User: The target is the bacterial molybdopterin synthase catalytic subunit: MSVRVQSEPFDMGAEVAAFSDTTAGAGAVVTFSGLVRDEGGMMQTMEIEHYPGMTEKALTAIESEANARWGLTGTLIIHRYGTLSPGEQIMMVATAARHRADAFAAAAFLMDYLKSRAPFWKKETGAKGTTWVDAKDEDEAALDRWSDQREGRGPES

The starting design is a 92-residue minibinder: SEKLDDLKMLVNTLRFLAFVPADEVADYIEAVEGLSKLQERIVDEALEEGGKDKKKILKQLYKKIKKEIDKLDSKEAKKLKKKLEKIYEKYI

Predicted complex (target, then binder):
Amino acid sequence: MSVRVQSEPFDMGAEVAAFSDTTAGAGAVVTFSGLVRDEGGMMQTMEIEHYPGMTEKALTAIESEANARWGLTGTLIIHRYGTLSPGEQIMMVATAARHRADAFAAAAFLMDYLKSRAPFWKKETGAKGTTWVDAKDEDEAALDRWSDQREGRGPES
Amino acid sequence: SEKLDDLKMLVNTLRFLAFVPADEVADYIEAVEGLSKLQERIVDEALEEGGKDKKKILKQLYKKIKKEIDKLDSKEAKKLKKKLEKIYEKYI
């Protein structure tokens, strides 16, 4: 398990290669990366803030839950903060498991929980000024599919 | 303003802490690094008064954040106060 919260860009190709080399017993590796969208010449910047220490603790807890649910052989979360420009990578996740179904499910779980349960705050600046991005009801609703104690069901493989 | 931004971050932190297990709230708050003077004062006082009781800690954070927002008289401060009240009523 590895969590990094950093202002610097990361090299996804190099990170995936290093991650894959360290995941003994894995039959599958799944990765995802989120990017700042390029709005077709309407350039926006995204500013991401967080509380160091608390953010890493929260991400580690989310990562631990994914490992426990799917018996992962490895996980990696890298999330940036600071000012990002269109086309820059915001974050990446990587999961390793014996079977691809577990690796895919865990990656989706990490993404859903990062959006709703990680203490990042985003401010977008574009042609019309600066706007703080509020938590969305659809992001909160996405967590329902991971609850075994609610009306929802666990994810389909 | 800097003060408004500091308070906005604390309001977002309050919402986040509402989802943290009750016995871990103080641990999450104590893990925070790099607080401003205003944020540190609010957090330290809320921990001192709330001890290890989640509801007491969150109530103290709410009260102290609200007090600081009330010293501001901008449109943005009024919106932040509305968000704070919504969070408190919904989650705390």
């Amino acid at each position: 398990m590895s969590v990094r919260v950093q202002s610097e860009p990361f090299d996804m190709g190099a990170e995936v290669a290093a991650f894959s080399d360290t995941t003994a017993g894995a039959g599958a590796v799944v990765t995802f990366s989120g990017l700042v969208r390029d709005e077709g010449g309407m350039m926006q910047t995204m500013e991401i803030e967080h509380y160091p220490g608390m953010t890493e603790k929260a991400l580690t807890a989310i990562e631990s839950e994914a490992n426990a649910r799917w018996g992962l052989t490895g996980t990696l979360i890298i999330h940036r903060y600071g000012t990002l420009s269109p086309g820059e990578q915001i974050m990446m996740v990587a999961t390793a498991a014996r079977h691809r179904a577990d690796a895919f499910a865990a990656a989706a779980f990490l993404m859903d929980y990062l959006k709703s349960r990680a203490p990042f705050w985003k401010k977008e600046t574009g042609a019309k000024g600066t706007t703080w991005v509020d938590a969305k009801d659809e992001d909160e609703a996405a967590l329902d599919r991971w609850s075994d104690q609610r009306e929802g069901r666990g994810p389909e493989s | 303003s800097e003060k408004l931004d500091d308070l906005k971050m604390l309001v977002n932190t309050l919402r986040f802490l509402a989802f943290v297990p009750a016995d871990e709230v103080a641990d999450y708050i104590e893990a925070v690094e790099g607080l401003s003077k205003l944020q540190e004062r609010i957090v330290d006082e809320a921990l001192e008064e709330g001890g290890k009781d989640k509801k007491k800690i969150l109530k103290q954070l709410y009260k102290k954040i609200k007090k600081e927002i009330d010293k501001l008289d901008s449109k943005e401060a009024k919106k932040l106060k509305k968000k704070l009240e919504k969070i408190y009523e919904k989650y705390i």

Where does it sit on the target?

Advisor: It covers the target's Tyr51 and Pro52 loop, a helix bearing Met54, Lys57 and Ala58, and nearby Arg117, Pro119 and Trp121. The binder contacts these through its first three helices and the loop between the second and third. All structures and mutation effects here are inferred from computer predictions, not measured.

User: Binder Phe19 rests on target Arg117, and binder Tyr28 on target Met54, Lys57 and Ala58. What does F19Q+Y28A do?

Advisor: The pair is expected to hurt badly, so the start remains the best design so far. No reliable binding arrangement emerges. Losing two aromatic rings probably removes important packing, though their shares cannot be separated.

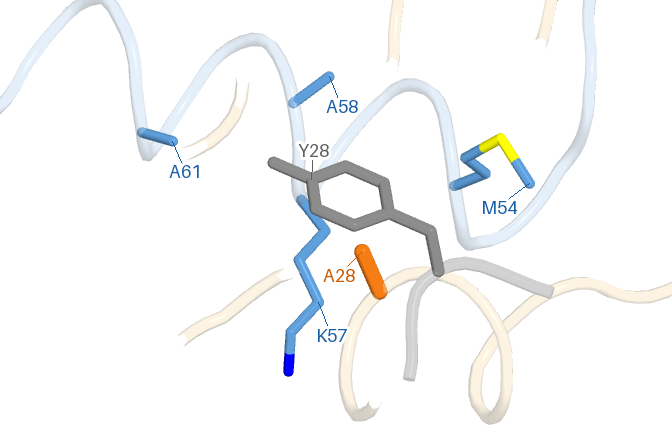
Y28A is shown with target Met54, Lys57 and Ala58, with the old side chain gray, the new one orange and target residues blue. Throughout, dashed lines are the polar contacts of just the one model drawn; only those that persist from model to model count as bonds in the text.

User: What about F16H+E33D? Binder Phe16 lies against target Met54, Ala58, Arg117 and Pro119, while the binder's loop residue Glu33 shares a backbone hydrogen bond with target Pro52.

Advisor: This design is predicted to bind far worse, and its placement is uncertain. Aspartate could in principle keep a backbone bond, so polar histidine in a largely nonpolar patch is a plausible cause, but neither mutation is isolated.

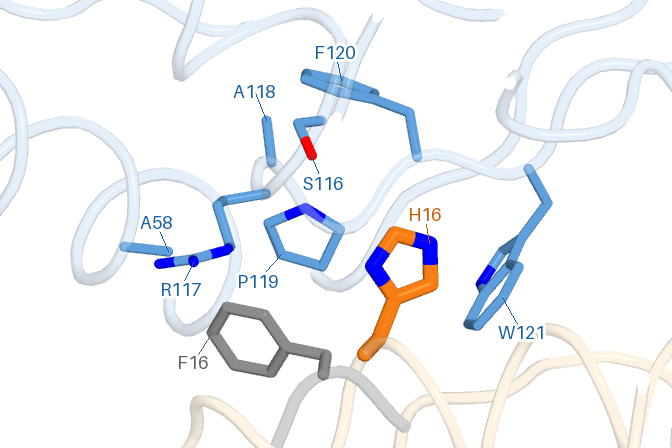
F16H is shown with target Ala58, Arg117, Pro119 and Trp121.

User: Lys83, in the binder's fifth helix, only brushes target Asp134. Does K83N matter?

Advisor: The predicted effect is neutral, and lysine stays. Asparagine makes no lasting target contact, and there was apparently little to lose.

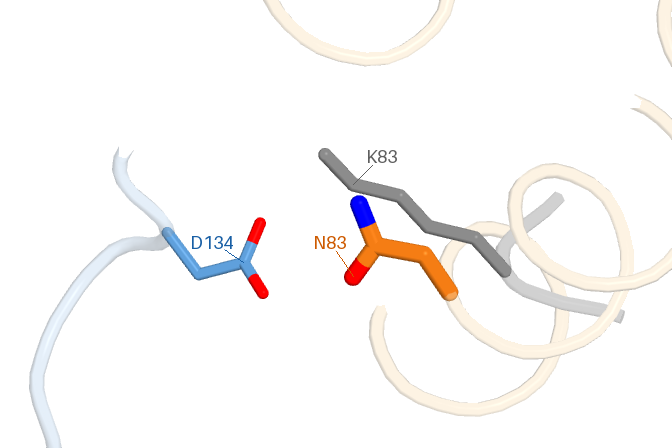
K83N is shown beside target Asp134.

User: F16Y adds a hydroxyl to the binder ring that touches target Met54, Ala58, Arg117 and Pro119. How does it fare?

Advisor: It is expected to hurt. Tyr16 contacts target Arg117, Ala118 and Pro119 and hydrogen-bonds to the Ala118 backbone, but leaves Met54 and Ala58. Binder Arg15 and Tyr28 gain hydrogen bonds to the target backbone, while binder Gln39 loses its bond to target Tyr51. The new bonds apparently do not repay the lost nonpolar packing.

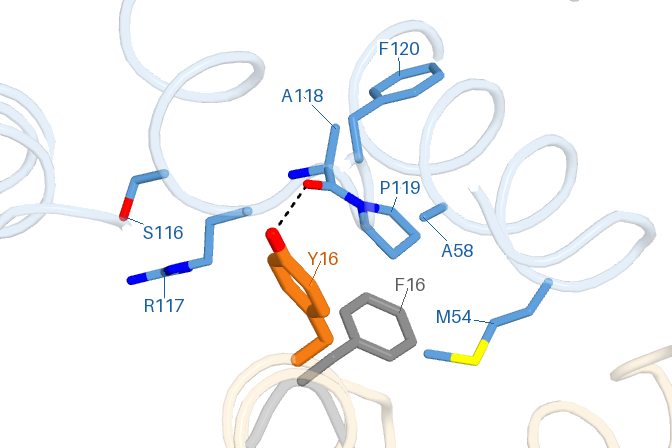
F16Y is shown among target Met54, Ala58, Arg117, Ala118 and Pro119.

User: Ala31, in the binder's second helix, grazes target Pro52, Gly53, Met54 and Lys57. What follows from A31N?

Advisor: The predicted effect is negative. Asn31 finds no stable partner, and binder Phe16 loses contact with target Arg117, although binder Arg15 gains a hydrogen bond to the target's Ser116 backbone. A larger, polar side chain may shift how the binder sits.

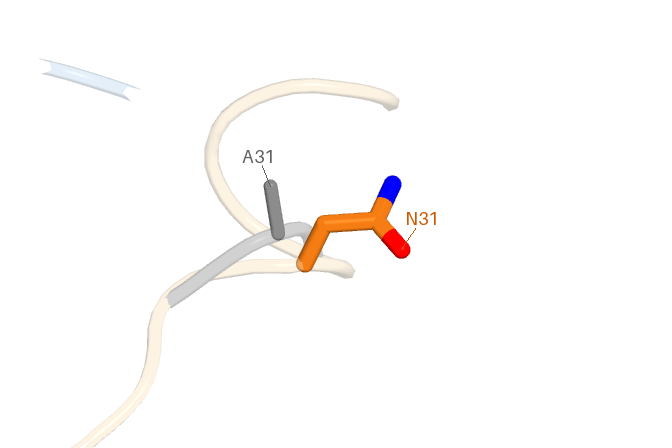
A31N is shown with the old binder laid onto the new pose and no target residue close enough to draw.

User: In the binder, first-helix Met9 touches target Tyr51 and Trp121, and loop residue Val32 touches target Tyr51 and Met54. What about M9R+V32G?

Advisor: This is predicted to bind better and becomes the best design so far. Both new residues make only light contact around target Tyr51 and Pro52. Binder Arg15 gains the bond to target Ser116, while binder Phe16 loses target Arg117 and binder Gln39 its bond to target Tyr51. These contacts do not explain the gain, and this design alone cannot credit either mutation.

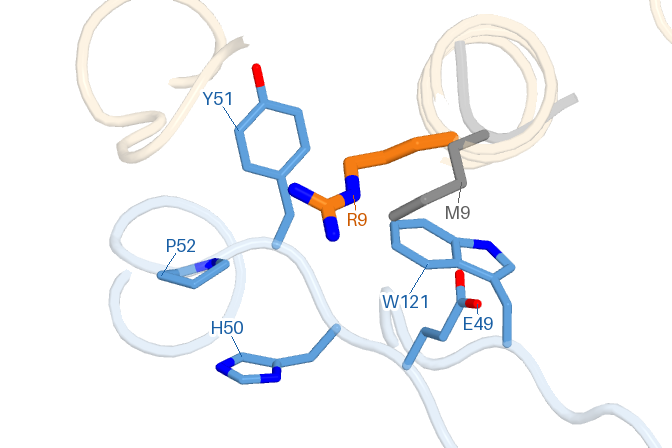
M9R is shown with target Glu49, His50, Tyr51, Pro52 and Trp121.

User: On that background, what does F19H do to the binder ring resting on target Arg117?

Advisor: Predicted binding is about the same, so phenylalanine stays. His19 also lies against Arg117, suggesting that either flat ring serves. Elsewhere, binder Arg9 comes near the like charge of target Lys123.

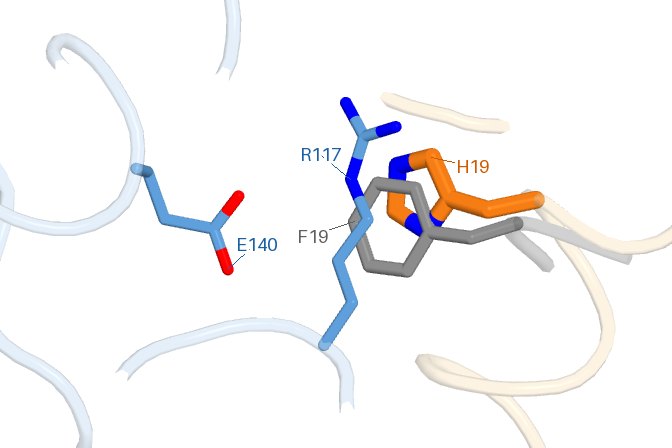
F19H is shown with target Arg117 and Glu140.

User: Thr13, in the binder's first helix, meets target Tyr51 and Met54. And T13M?

Advisor: It is expected neither to help nor to hurt, and is not kept. Methionine touches the same two residues, so its length seems to add little, although binder Arg9 gains a backbone hydrogen bond with target Tyr51.

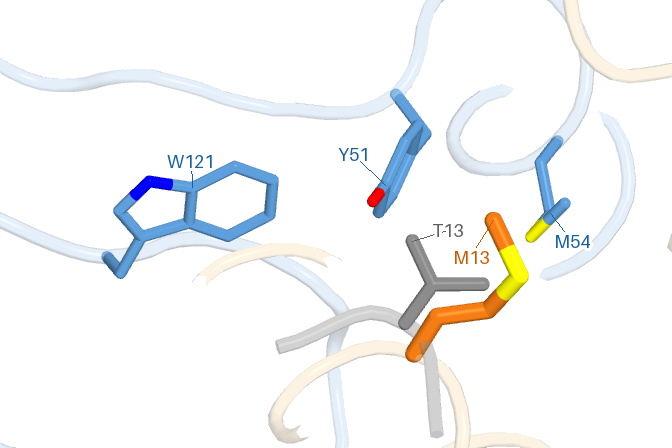
T13M is shown with target Tyr51, Met54 and Trp121.

User: Tyr91, in the binder's fifth helix, just reaches target Glu140. What happens with Y91H?

Advisor: Little changes in the prediction, and tyrosine stays. Histidine makes the same glancing contact, as might be expected at the rim of an interface.

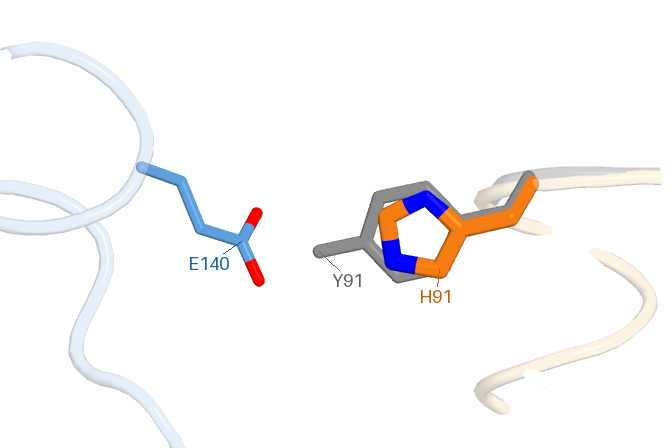
Y91H is shown beside target Glu140.

User: Binder Gly32 lightly touches target Tyr51, Pro52 and Met54. How does G32P do?

Advisor: The predicted effect is strongly negative. Pro32 sits against target Tyr51 and Met54, and binder Ala31 also settles on Met54, so lost contact is not the explanation. Proline's ring may force an unsuitable backbone shape on the loop.

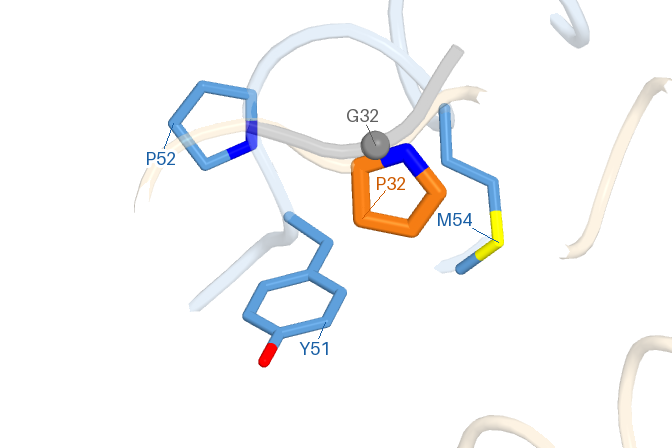
G32P is shown with target Tyr51, Pro52 and Met54.

User: Arg15, in the binder's first helix, forms a salt bridge with target Glu140 and a hydrogen bond to the target's Ser116 backbone. What about R15N?

Advisor: The design is predicted to bind about as well, and arginine stays. Asn15 keeps neither interaction. They may be worth little because water competes for the same polar groups.

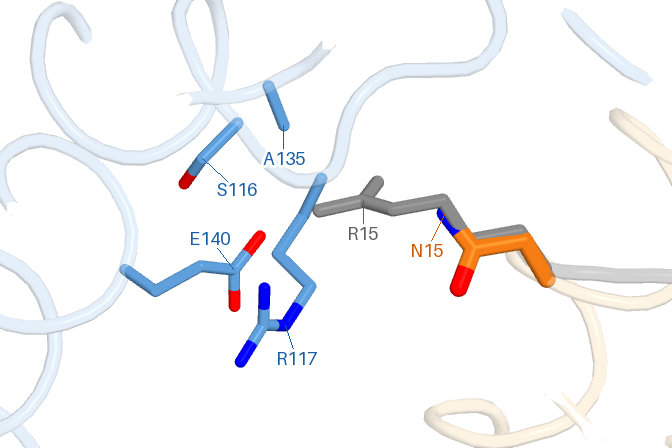
R15N is shown with target Ser116, Arg117, Ala135 and Glu140.

User: In the binder's loop, Gly32 skims target Tyr51, Pro52 and Met54, and Leu35 leans on that same tyrosine. What does G32F+L35D do?

Advisor: Together they are expected to hurt greatly. Phe32 contacts target Tyr51 and Met54, but binder Glu33 loses its backbone bond to target Pro52 and its contact with target Gly53. Like charges also approach: binder Asp35 nears target Glu49, and binder Arg9 nears target Lys123. Crowding, repulsion or the missing leucine could each contribute.

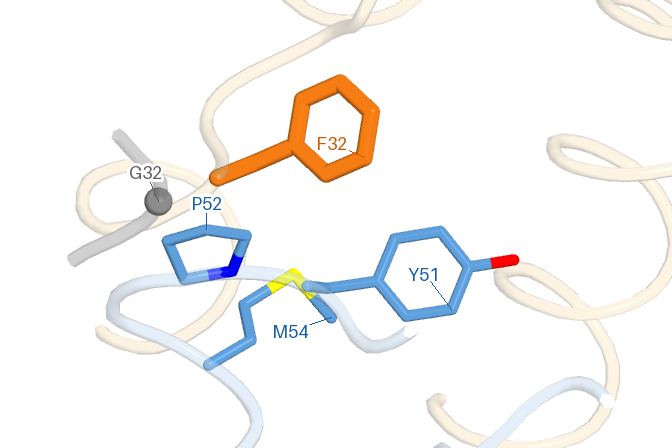
G32F is shown with target Tyr51, Pro52 and Met54.

User: Binder Arg9 grazes target His50, Tyr51, Pro52 and Trp121, while binder Phe16 covers target Met54, Ala58 and Pro119. How about R9Y+F16T?

Advisor: It is predicted to bind much worse. Tyr9 lies against target His50, Tyr51 and Trp121, and binder Leu17 reaches target Met54. Thr16 keeps target Met54 and Pro119 but loses Ala58. Threonine probably underfills the ring's space, though Tyr9 may share the blame.

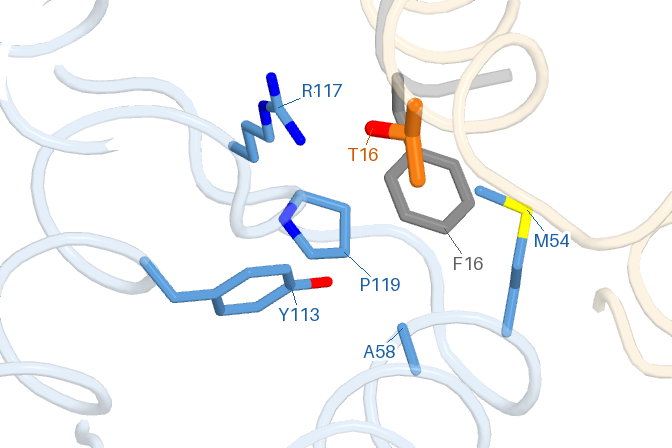
F16T is shown with target Met54, Ala58, Arg117 and Pro119.

User: Lys8, in the binder's first helix, lies on target Trp132. What is the effect of K8Q?

Advisor: The predicted effect is positive, making this the best design so far. Gln8 still lies on Trp132, and binder Arg9 now sits near target Lys123. The contacts give no clear reason, but removing a positive charge near that lysine may ease repulsion.

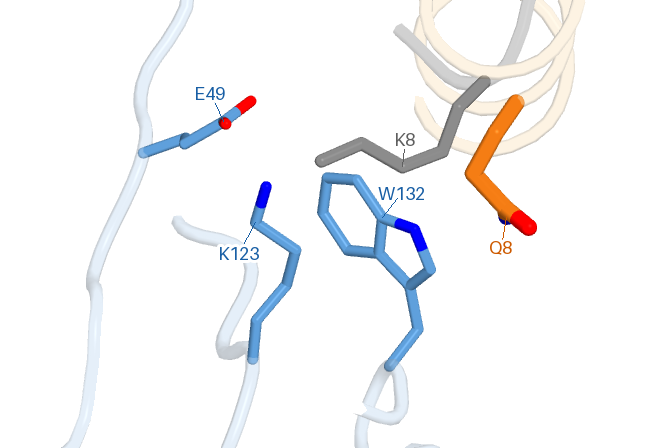
K8Q is shown with target Glu49, Lys123 and Trp132.

User: R15E reverses the charge of binder Arg15, which pairs with target Glu140. What happens?

Advisor: Predicted binding is essentially unchanged, so it is not carried forward. Glu15 has no persistent target contact, which again suggests that the salt bridge is dispensable.

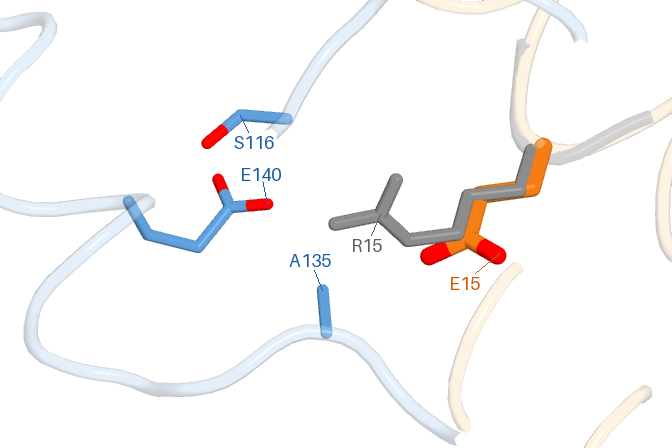
R15E is shown with target Ser116, Ala135 and Glu140.

User: And G32A, where the binder's glycine brushes target Tyr51, Pro52 and Met54?

Advisor: It is expected to help, and it joins the best design so far. Ala32 nestles against target Tyr51 and Met54, and binder Gln39 regains its hydrogen bond to Tyr51. Binder Asp5 gains a salt bridge with target Lys123 and contact with target Trp132. A methyl group probably supplies packing without crowding or distorting the loop.

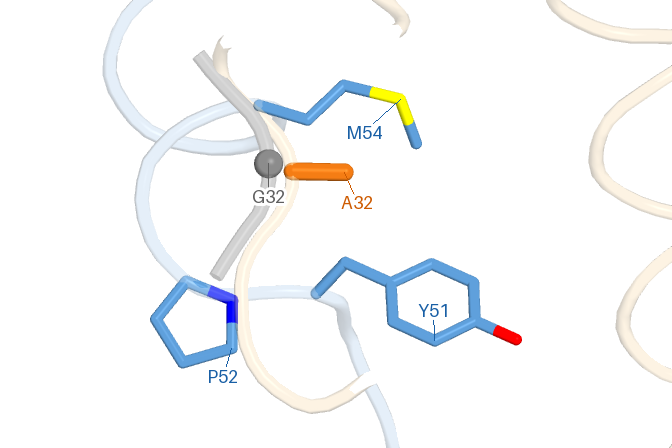
G32A is shown with target Tyr51, Pro52 and Met54.

User: Binder Tyr91 still makes only faint contact with target Glu140. What does Y91N do?

Advisor: No real change in binding is predicted, and tyrosine is retained. Asn91 has no regular contact with the target, so the ring appears to contribute little.

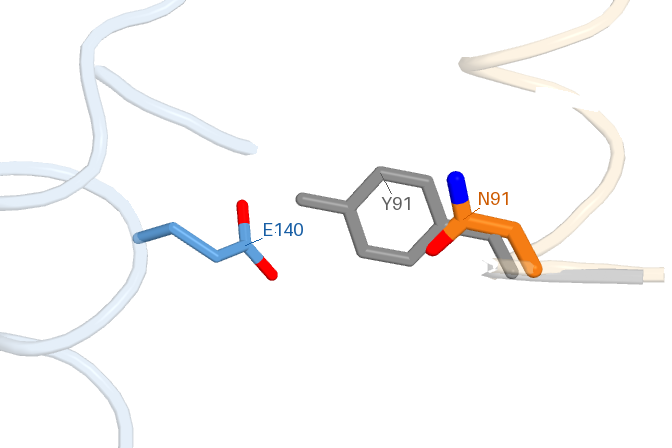
Y91N is shown beside target Glu140.

User: Binder Arg9 now forms a salt bridge with target Glu49, rests on target Trp121 and Trp132, and sits near target Lys123. What about R9M?

Advisor: The predicted effect is neutral, so arginine stays. Met9 contacts target Glu49, His50, Tyr51, Trp121 and Trp132, and binder Gln39 adds packing against Tyr51. Broader packing and less repulsion may offset the lost salt bridge. This hints that V32G drove the gain from M9R+V32G, although the background now differs.

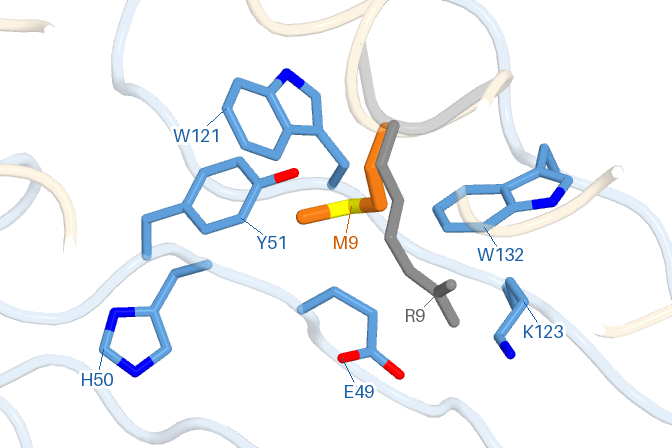
R9M is shown with target Glu49, Tyr51, Trp121, Lys123 and Trp132.

User: Which design is best overall?

Advisor: The one that differs from the start by K8Q+M9R+V32A. It is predicted to bind far better than the start, with a confidently modelled interface.

Its sequence is: SEKLDDLQRLVNTLRFLAFVPADEVADYIEAAEGLSKLQERIVDEALEEGGKDKKKILKQLYKKIKKEIDKLDSKEAKKLKKKLEKIYEKYI

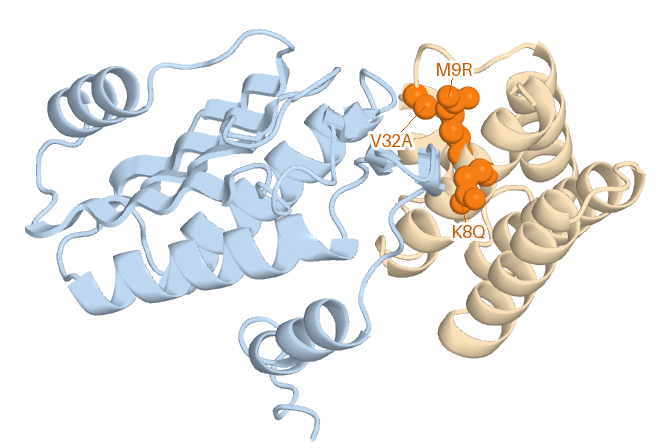
The whole final complex is shown with the target pale blue, the binder pale orange and side chains that differ from the start as orange spheres.

User: What does this target want from a binder?

Advisor: The predictions favor well-fitted nonpolar packing around target Tyr51, Met54, Ala58 and Pro119. On the binder, that means phenylalanine at 16, where even tyrosine is expected to hurt, and a small residue at 32, with alanine the best of those tried. Aromatic Tyr28, nonpolar Leu35 and the backbone bond from Glu33 to target Pro52 also look valuable, though that evidence comes from paired mutations.

Along the binder's first helix, glutamine is favored over lysine at 8, beside target Trp132. Position 9 accepts a long side chain, either arginine or methionine, 13 accepts threonine or methionine, and 19 accepts phenylalanine or histidine. Binder positions 15, 83 and 91 tolerate the replacements tried, even at the cost of a salt bridge at 15.

The predictions disfavor proline at binder position 32 and asparagine at 31. With less certainty about the individual mutations, they also disfavor a bulky ring at 32, smaller or more polar residues at 16, alanine at 28, and a negative charge at 35 beside target Glu49.